Designing an antibody Fv against a YheU family protein from Saccharospirillum

The target, a YheU family protein from Saccharospirillum: MIIPFERLERETLEQVIREWLMRQGEDWGVEEGSLESAIERARQALSDGRLVLYWDATEENLTLADPRTVPSDDEQESYE

The starting Fv, numbered sequentially along each chain: VH: DVQLQESGPSLVKPSQTLSLTCSVTGDSITNYSWSWIRKFPGNRLEYMGYVDNDGDTYYNPSLKSRISITRDTSKNQYYLDLNSVTTEDTATYYCANLALSYWGQGTLVTVSA VL: DIVLTQSPATLSVTPGNSVSLSCRASQSISNVLHWYQQKSHESPRLLIKFANILQSGIPSRFSGSGSGTDFTLSINSVETEDFGMYFCQQHYEEPYTFGGGTKLEIK

Computed backbone of the complex, before any changes:
């Protein structure tokens, strides 16, 4: 389920982004500021509509996703 | 909140460059990517292009090398330049963020001899 | 370019009745379709993002549905302030494109 990221407070959204990036398994600690740069890029991708904030019911978490790959209407059967 | 205002000439002669400014208030332009859109007589909307947070651009191939979008972060403004205009460029021009959730009021530009 | 075809071109309705506006894409755009209202002498107003997400400040009588190529904007119990132009817009791939619009007018 896509969640409007604009409804989250700035700090809350940043926390969601940090947690999503940490789940990527990337080595964010190798280069100083690399995590902060990735957070900024994710923020920009959200504001540009290239990423969406998504509630993953299977994993029971908020995550970021490419809107072009978000599941179809079949996964939204509750709307029928 | 975020507000956008277009400014520039309302009349441009054929072969000249159409130049518009979008002034942004309520937030820094570095927090968004910024677009230009135009609406022709007859209600056809055309997405023209954007400048992103890093200053990189995308331009609609229909405009090819005629279009340039730039920004000045110190003035919180971004700009449209459309070269070699013809009467077919007569339209209402809008500035907007890339996600198209904030729009300016629009400015009519007429291209006429 | 992805072509969005809106139908009908004009829809006449008596206030209080409900309507549905169609937008069809020339190829799948997943759910990356947005709906706008534009009244005379105003800029476009975002109603719905991602096919079905109602935007803040938009009345709950507006709703959207569809995915892939076939999308619908529904207005339950049309009010006089709803008359104007409605556009769909795909944000799936560049160049982003708009539909030709549906004019909603009083019957």
């Amino acid at each position: 389920m896509i969640i409007p990221f604009e409804r989250l407070e700035r700090e809350t959204l940043e926390q969601v982004i940090r947690e999503w990036l940490m789940r990527q398994g990337e080595d964010w600690g190798v280069e100083e500021g690399s995590l902060e740069s990735a957070i900024e890029r994710a923020r920009q991708a959200l504001s540009d509509g290239r990423l969406v904030l998504y509630w993953d019911a299977t994993e029971e978490n908020l995550t970021l996703a490419d809107p072009r790959t978000v599941p179809s209407d079949d996964e939204q059967e509750s709307y029928e | 909140d975020v507000q956008l205002q277009e400014s520039g000439p309302s009349l441009v002669k054929p072969s000249q460059t159409l130049s518009l400014t979008c002034s942004v208030t309520g937030d820094s332009i570095t927090n968004y990517s910024w677009s230009w859109i135009r609406k022709f007589p007859g209600n056809r909307l055309e997405y023209m292009g954007y400048v992103d947070n890093d200053g990189d651009t995308y331009y609609n191939p229909s405009l090819k090398s005629r279009i340039s979008i730039t920004r000045d972060t110190s003035k919180n403004q971004y700009y449209l330049d459309l070269n070699s205009v013809t009467t077919e460029d007569t339209a209402t021009y809008y500035c907007a963020n890339l996600a198209l959730s904030y729009w300016g009021q629009g400015t009519l530009v007429t291209v006429s001899a | 370019d992805i072509v969005l075809t809106q139908s009908p071109a004009t829809l006449s309705v008596t206030p209080g009745n409900s309507v549905s506006l169609s937008c069809r894409a020339s190829q799948s755009i997943s759910n990356v379709l947005h709906w706008y209202q534009q009244k005379s002498h105003e800029s476009p107003r975002l109603l719905i993002k991602f096919a079905n997400i109602l935007q803040s400040g938009i009345p709950s009588r507006f709703s959207g549905s569809g995915s892939g190529t076939d999308f619908t904007l529904s207005i339950n119990s049309v009010e006089t302030e709803d008359f104007g132009m409605y556009f769909c817009q795909q944000h799936y791939e560049e160049p982003y494109t708009f539909g030709g619009g549906t004019k909603l007018e009083i019957k």

All structures and binding effects here were predicted by computation, and none was measured.

Round 1 paired heavy L98W with light L54F. Heavy Leu98, in CDR-H3, rested against target Asp48, while light Leu54 only grazed target Arg7. With both in place, the target was predicted to be engaged far worse than by the baseline, the starting Fv. No reliable complex emerged. Tryptophan may have been too bulky beside Asp48, though either replacement could have been responsible.

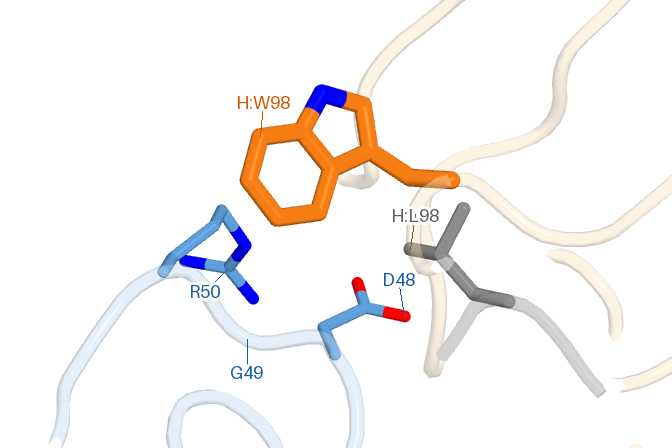
Heavy L98W near target Asp48, Gly49 and Arg50, with the old side chain gray, the new one orange and target residues blue. Dashes in these pictures mark polar contacts in a single prediction; the discussion ignores those that don't recur across predictions.

Round 2 evaluated heavy S33L and light F50Y. Heavy Ser33 made two hydrogen bonds to target Asp48, one through its backbone, and light Phe50 lay against target Ile2, Val52 and Pro67. The pair hurt predicted binding badly and left the binding mode uncertain. Leucine lacks serine's hydroxyl, and tyrosine brings one to a greasy patch, so both were plausible culprits.

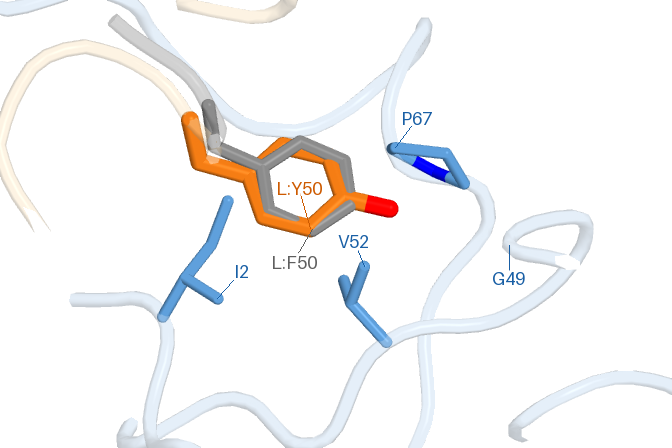
Light F50Y with target Ile2, Gly49, Val52 and Pro67.

Round 3 made three replacements: heavy N31Q, heavy A99K and light E94D. Heavy Asn31 brushed target Ser47, heavy Ala99 brushed Ser47 and Asp48, and light Glu94 had no consistent partner. The computed outcome was a steep decline, with no dependable placement on the target. A long lysine may not have fitted where alanine sat, but it was not tested alone.

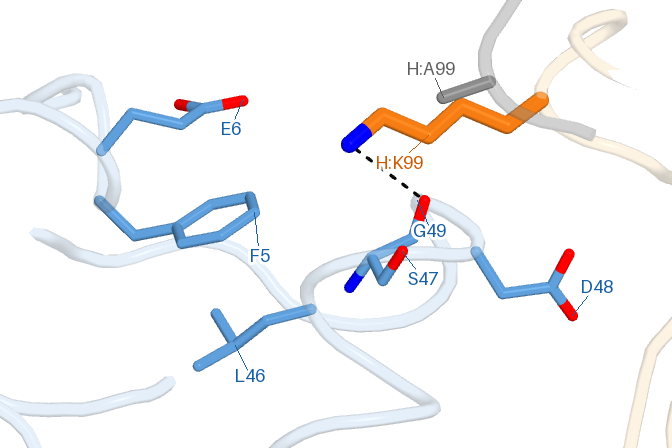
Heavy A99K near target Phe5, Glu6, Ser47 and Asp48.

Round 4 combined heavy N31S, S33G and N53D. The old residues respectively grazed target Ser47, hydrogen-bonded to Asp48 and leaned on Gln44. This variant was predicted to engage the target about as well as the baseline, which was retained. Heavy Ser31 lightly touched target Gln44 and Ser47, and heavy Gly33 kept only the backbone bond to Asp48. Heavy Asp53 stayed against Gln44 and formed a salt bridge with target Arg50, but also sat near the negative Asp48. Gains and losses may have cancelled.

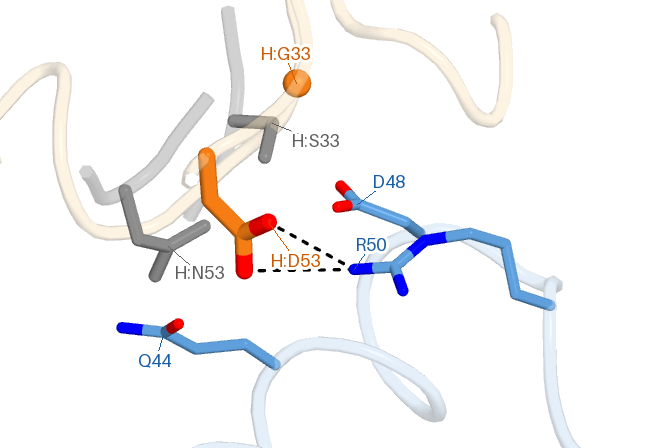
Heavy N53D and S33G with target Gln44, Asp48 and Arg50.

Round 5 tested heavy S33G, heavy Y50L and light H91F. Besides heavy Ser33's bonds to target Asp48, this involved two faint contacts, heavy Tyr50 with target Arg50 and light His91 with Asp48. The set hurt modelled binding severely, and no trustworthy complex was found. Since glycine had been tolerated in round 4, suspicion fell more on the other two, which both removed polar groups near charged target residues.

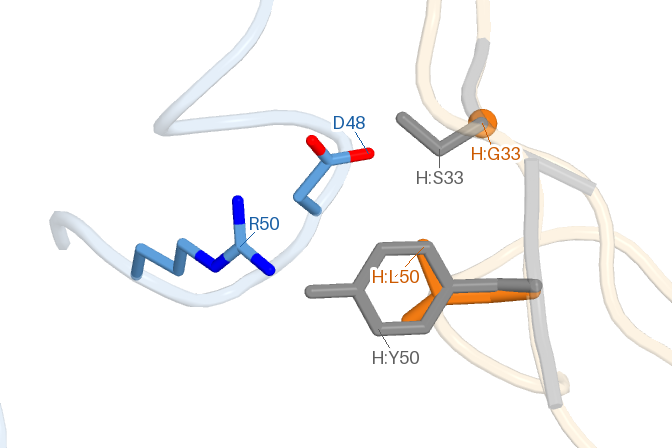
Heavy S33G and Y50L, superimposed on the baseline complex, with target Asp48 and Arg50.

Round 6 made a single replacement, light E94F, at a CDR-L3 position with no lasting hold on the target. The predicted outcome was a large decline, and the Fv could not be placed with any certainty. The contacts did not explain this. An indirect effect on the loop or its local charge was possible.

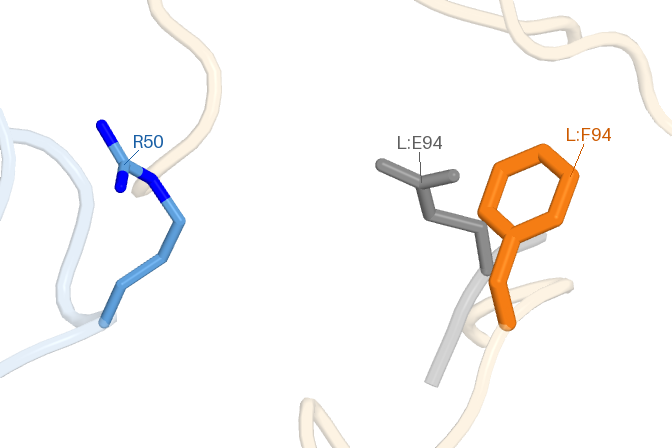
Light E94F near target Arg50.

Round 7 tried light F50V alone, replacing the CDR-L2 ring that covered target Ile2, Val52 and Pro67. With valine there, predicted engagement was far worse than the baseline's, and no convincing complex formed. Valine is hydrophobic too, but probably could not span those three residues. Size and shape seemed to matter as well as greasiness.

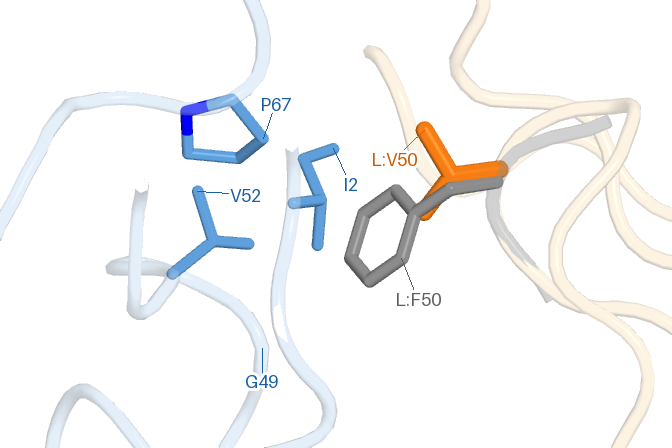
Light F50V, superimposed on the baseline complex, with target Ile2, Gly49, Val52 and Pro67.

Round 8 evaluated heavy L98N with light Y96S. Heavy Leu98 sat against target Asp48, and light Tyr96 made no regular target contact. Together they hurt predicted binding greatly, leaving the pose unresolved. Asparagine may have fitted less snugly than leucine, or removing the tyrosine ring may have loosened the junction between the heavy and light loops.

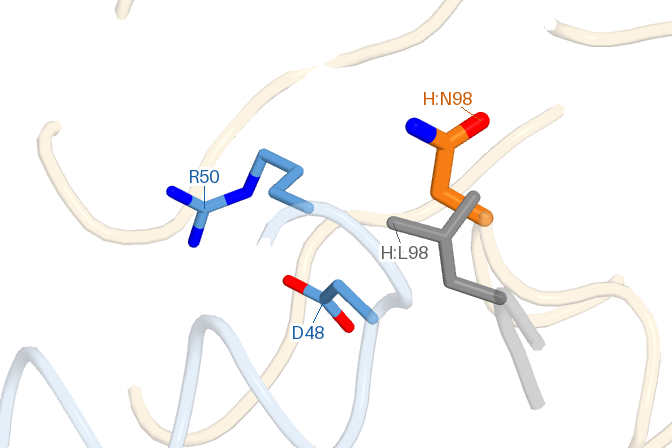
Heavy L98N beside target Asp48 and Arg50.

Round 9 introduced light Y92E, where the CDR-L3 tyrosine lay along target Arg68. The computed result was a sharp decline, with no credible binding mode. Glutamate might look like a natural partner for arginine, but an aromatic ring offers a broad face for the long side chain and its flat charged tip. Opposite charge apparently could not substitute for that.

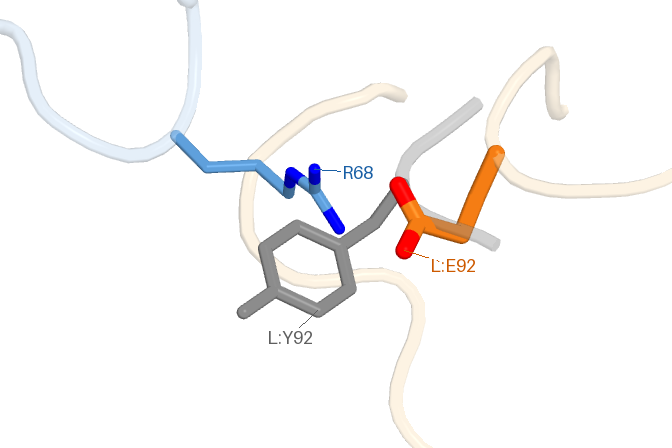
Light Y92E beside target Arg68.

Round 10 paired heavy N31Y, at the residue skimming target Ser47, with light Y92T, at the ring against target Arg68. The target was predicted to be engaged far worse than by the baseline, and the complex was poorly defined. Losing light Tyr92 could have sufficed, given round 9, though the added bulk at heavy 31 may have contributed.

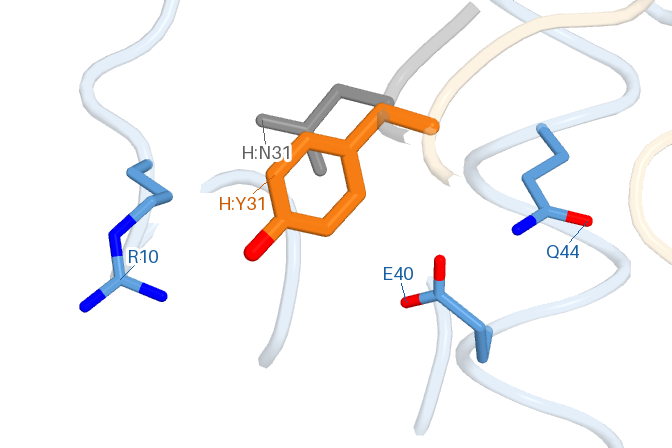
Heavy N31Y near target Arg10, Glu40 and Gln44.

Round 11 tested heavy Y32R, light F50L and light Y92Q. The original rings contacted, in that order, target Ser47, the Ile2/Val52/Pro67 patch and Arg68. The combination hurt modelled binding heavily and gave no reliable structure. Three aromatic contacts were removed at once, two at positions already shown to be sensitive, so little could be learned about heavy Tyr32 itself.

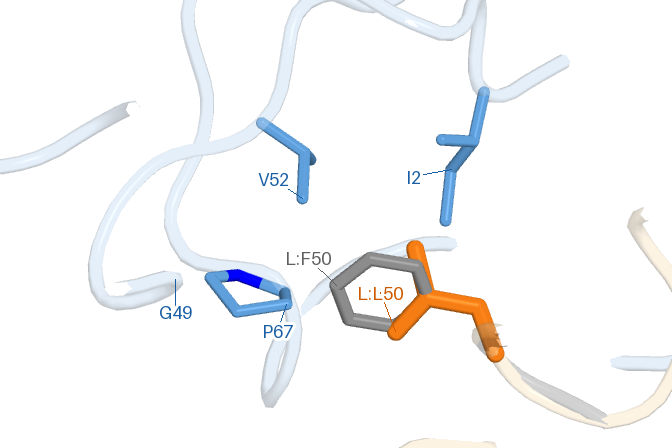
Light F50L, superimposed on the baseline complex, with target Ile2, Gly49, Val52 and Pro67.

Round 12 made one replacement in CDR-L1, light N31Q. The asparagine only just reached target Ile2, Pro67 and Val70. The predicted outcome was an improvement, and this became the baseline. Light Gln31 settled against target Ile2 and Ser72. Its extra methylene probably supplied the reach for firmer contact while keeping an amide suited to the target's exposed loop.

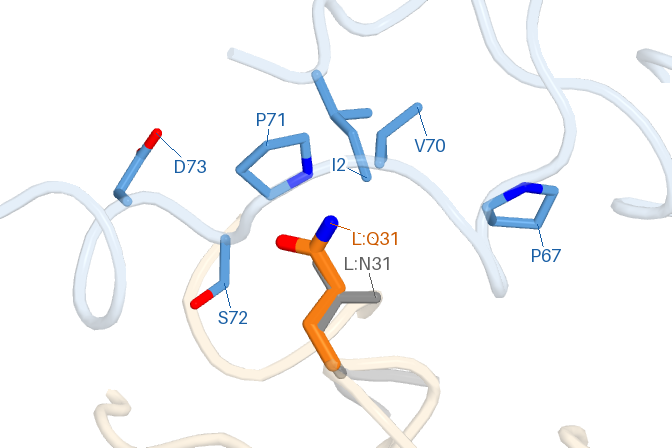
Light N31Q with target Ile2, Pro67, Val70 and Ser72.

Round 13 combined heavy S33R, N53S and L98K. In the new baseline, heavy Ser33 hydrogen-bonded to target Asp48, heavy Asn53 touched and hydrogen-bonded to Gln44, and heavy Leu98 lay against Asp48. With these in place, predicted engagement was far worse, and no well-defined complex remained. Two positive side chains near an aspartate might seem attractive, but they may have crowded it, while serine may have been too short for Gln44.

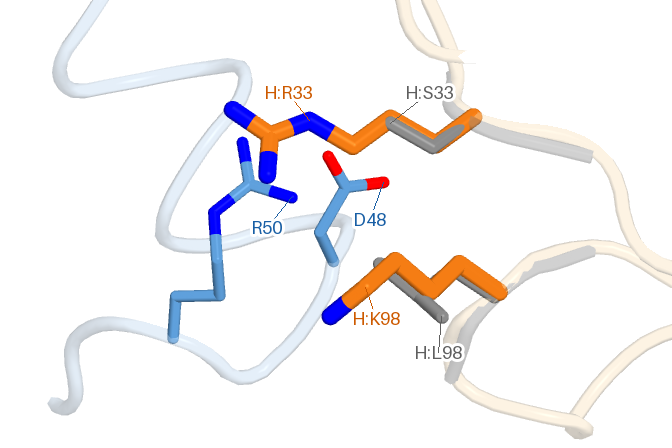
Heavy S33R and L98K, superimposed on the baseline complex, with target Asp48 and Arg50.

Round 14 evaluated heavy N53F and light K49R. Heavy Asn53, in CDR-H2, was hydrogen-bonded to target Gln44. Light Lys49, a framework residue that had formed a salt bridge with target Glu6 at the start, only grazed it in this baseline. The pair helped predicted binding, and both were carried forward. Heavy Phe53 gave up the hydrogen bond but lay against Gln44 and Asp48, and light Arg49 restored the salt bridge. The ring's wider surface, arginine's broader charged group, or both could have produced the gain.

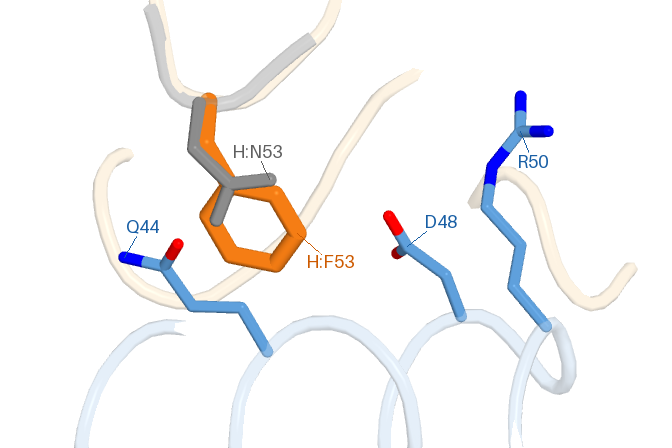
Heavy N53F with target Gln44, Asp48 and Arg50.

Round 15 brought in heavy D56N, light I53V and light H91R. Light Ile53 touched target Ile2 and Pro4, while heavy Asp56 and light His91 had no persistent target contact in this baseline. The computed outcome was an improvement, and all three joined the baseline. Light Val53 kept the same partners, and the other two still made no stable contact. Elsewhere, light Ser30 gained a hydrogen bond to the backbone of target Arg68, and light Phe50 added contact with Gly49. The Fv may have seated slightly differently, or its more positive charge may have suited this acidic target. No single replacement could be credited.

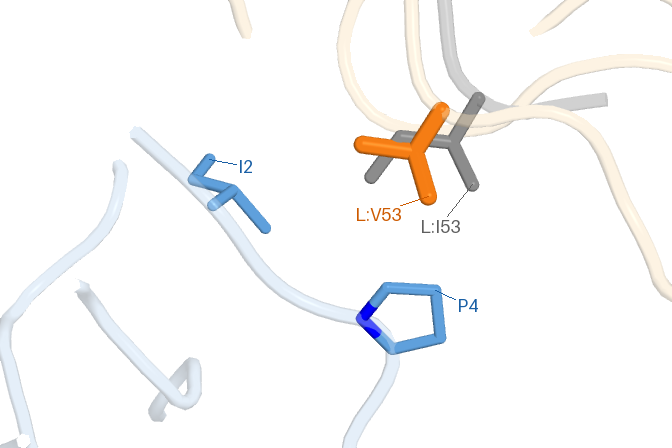
Light I53V with target Ile2 and Pro4.

Round 16 tried heavy N31F, light V53I and light Y92H. Heavy Asn31 skimmed target Ser47, light Val53 touched Ile2 and Pro4, and light Tyr92 lay along Arg68 with a backbone hydrogen bond to it. The variant was predicted to engage the target far worse than the baseline, and its position was uncertain. Isoleucine had served at light 53 before, so the likelier causes were the smaller ring at light 92 or the bulk at heavy 31.

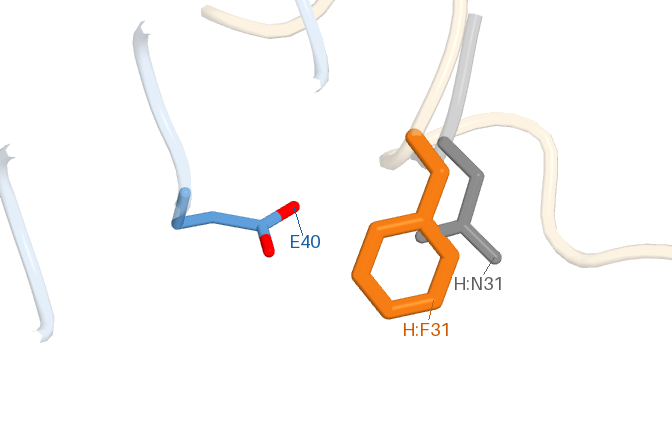
Heavy N31F, superimposed on the baseline complex, near target Glu40.

Round 17 evaluated heavy F53L and D54Y. Heavy Phe53 rested on target Gln44, and heavy Asp54 formed a salt bridge with target Arg41. The pair hurt predicted binding and was dropped. Heavy Leu53 still met Gln44, and heavy Tyr54 lay against Arg41 without the charge pairing. Across the interface, light Gln31 lost a hydrogen bond to the backbone of target Val70. The missing salt bridge was a plausible cause, though it could not be separated from the loss of the phenylalanine.

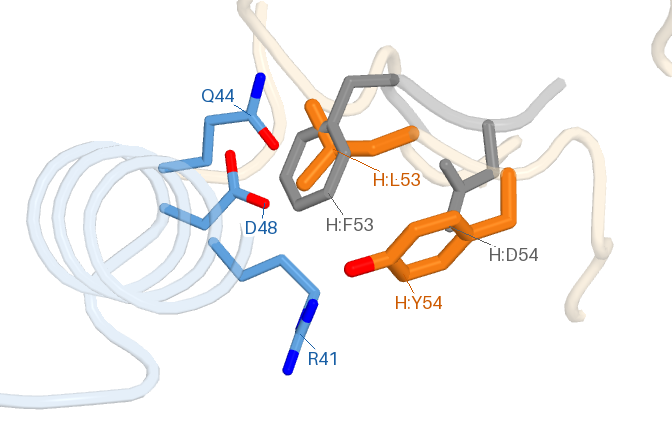
Heavy F53L and D54Y with target Arg41, Gln44 and Asp48.

The best design overall was the one from round 15, carrying heavy N53F and D56N with light N31Q, K49R, I53V and H91R. It was predicted to bind far better than the starting Fv, with a confidently modelled interface.

Its sequence: VH: DVQLQESGPSLVKPSQTLSLTCSVTGDSITNYSWSWIRKFPGNRLEYMGYVDFDGNTYYNPSLKSRISITRDTSKNQYYLDLNSVTTEDTATYYCANLALSYWGQGTLVTVSA VL: DIVLTQSPATLSVTPGNSVSLSCRASQSISQVLHWYQQKSHESPRLLIRFANVLQSGIPSRFSGSGSGTDFTLSINSVETEDFGMYFCQQRYEEPYTFGGGTKLEIK

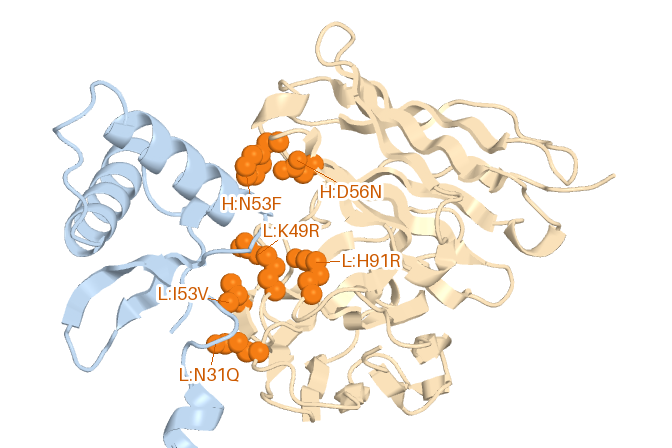
The whole final complex, with the target pale blue, the binder pale orange and side chains that differ from the start as orange spheres.

On the light chain, the predictions favored Phe50 over the target's Ile2, Gly49, Val52 and Pro67, and Tyr92 along target Arg68, supported by Ser30 and Val32. Every variant that replaced either ring fared far worse, including one single replacement at each. They also favored the longer amide of light Gln31, reaching target Ile2, Ser72 and the Val70 backbone. The best design had a small hydrophobic residue at light 53 against target Ile2 and Pro4, and arginine at light 49 for target Glu6.

On the heavy chain, the predictions favored a small residue at 33 able to hydrogen-bond to target Asp48, with Leu98 and Ala99 close against it. Around these, heavy Phe53 covered target Gln44, heavy Asp54 paired with Arg41, and heavy Tyr50 hydrogen-bonded to Arg50, although none of these heavy positions was tested alone. The predictions argued against crowding Asp48 with large side chains, even positive ones, against trading an aromatic contact for a charge, and against assuming that a residue with no direct contact, such as light Glu94, was free to change.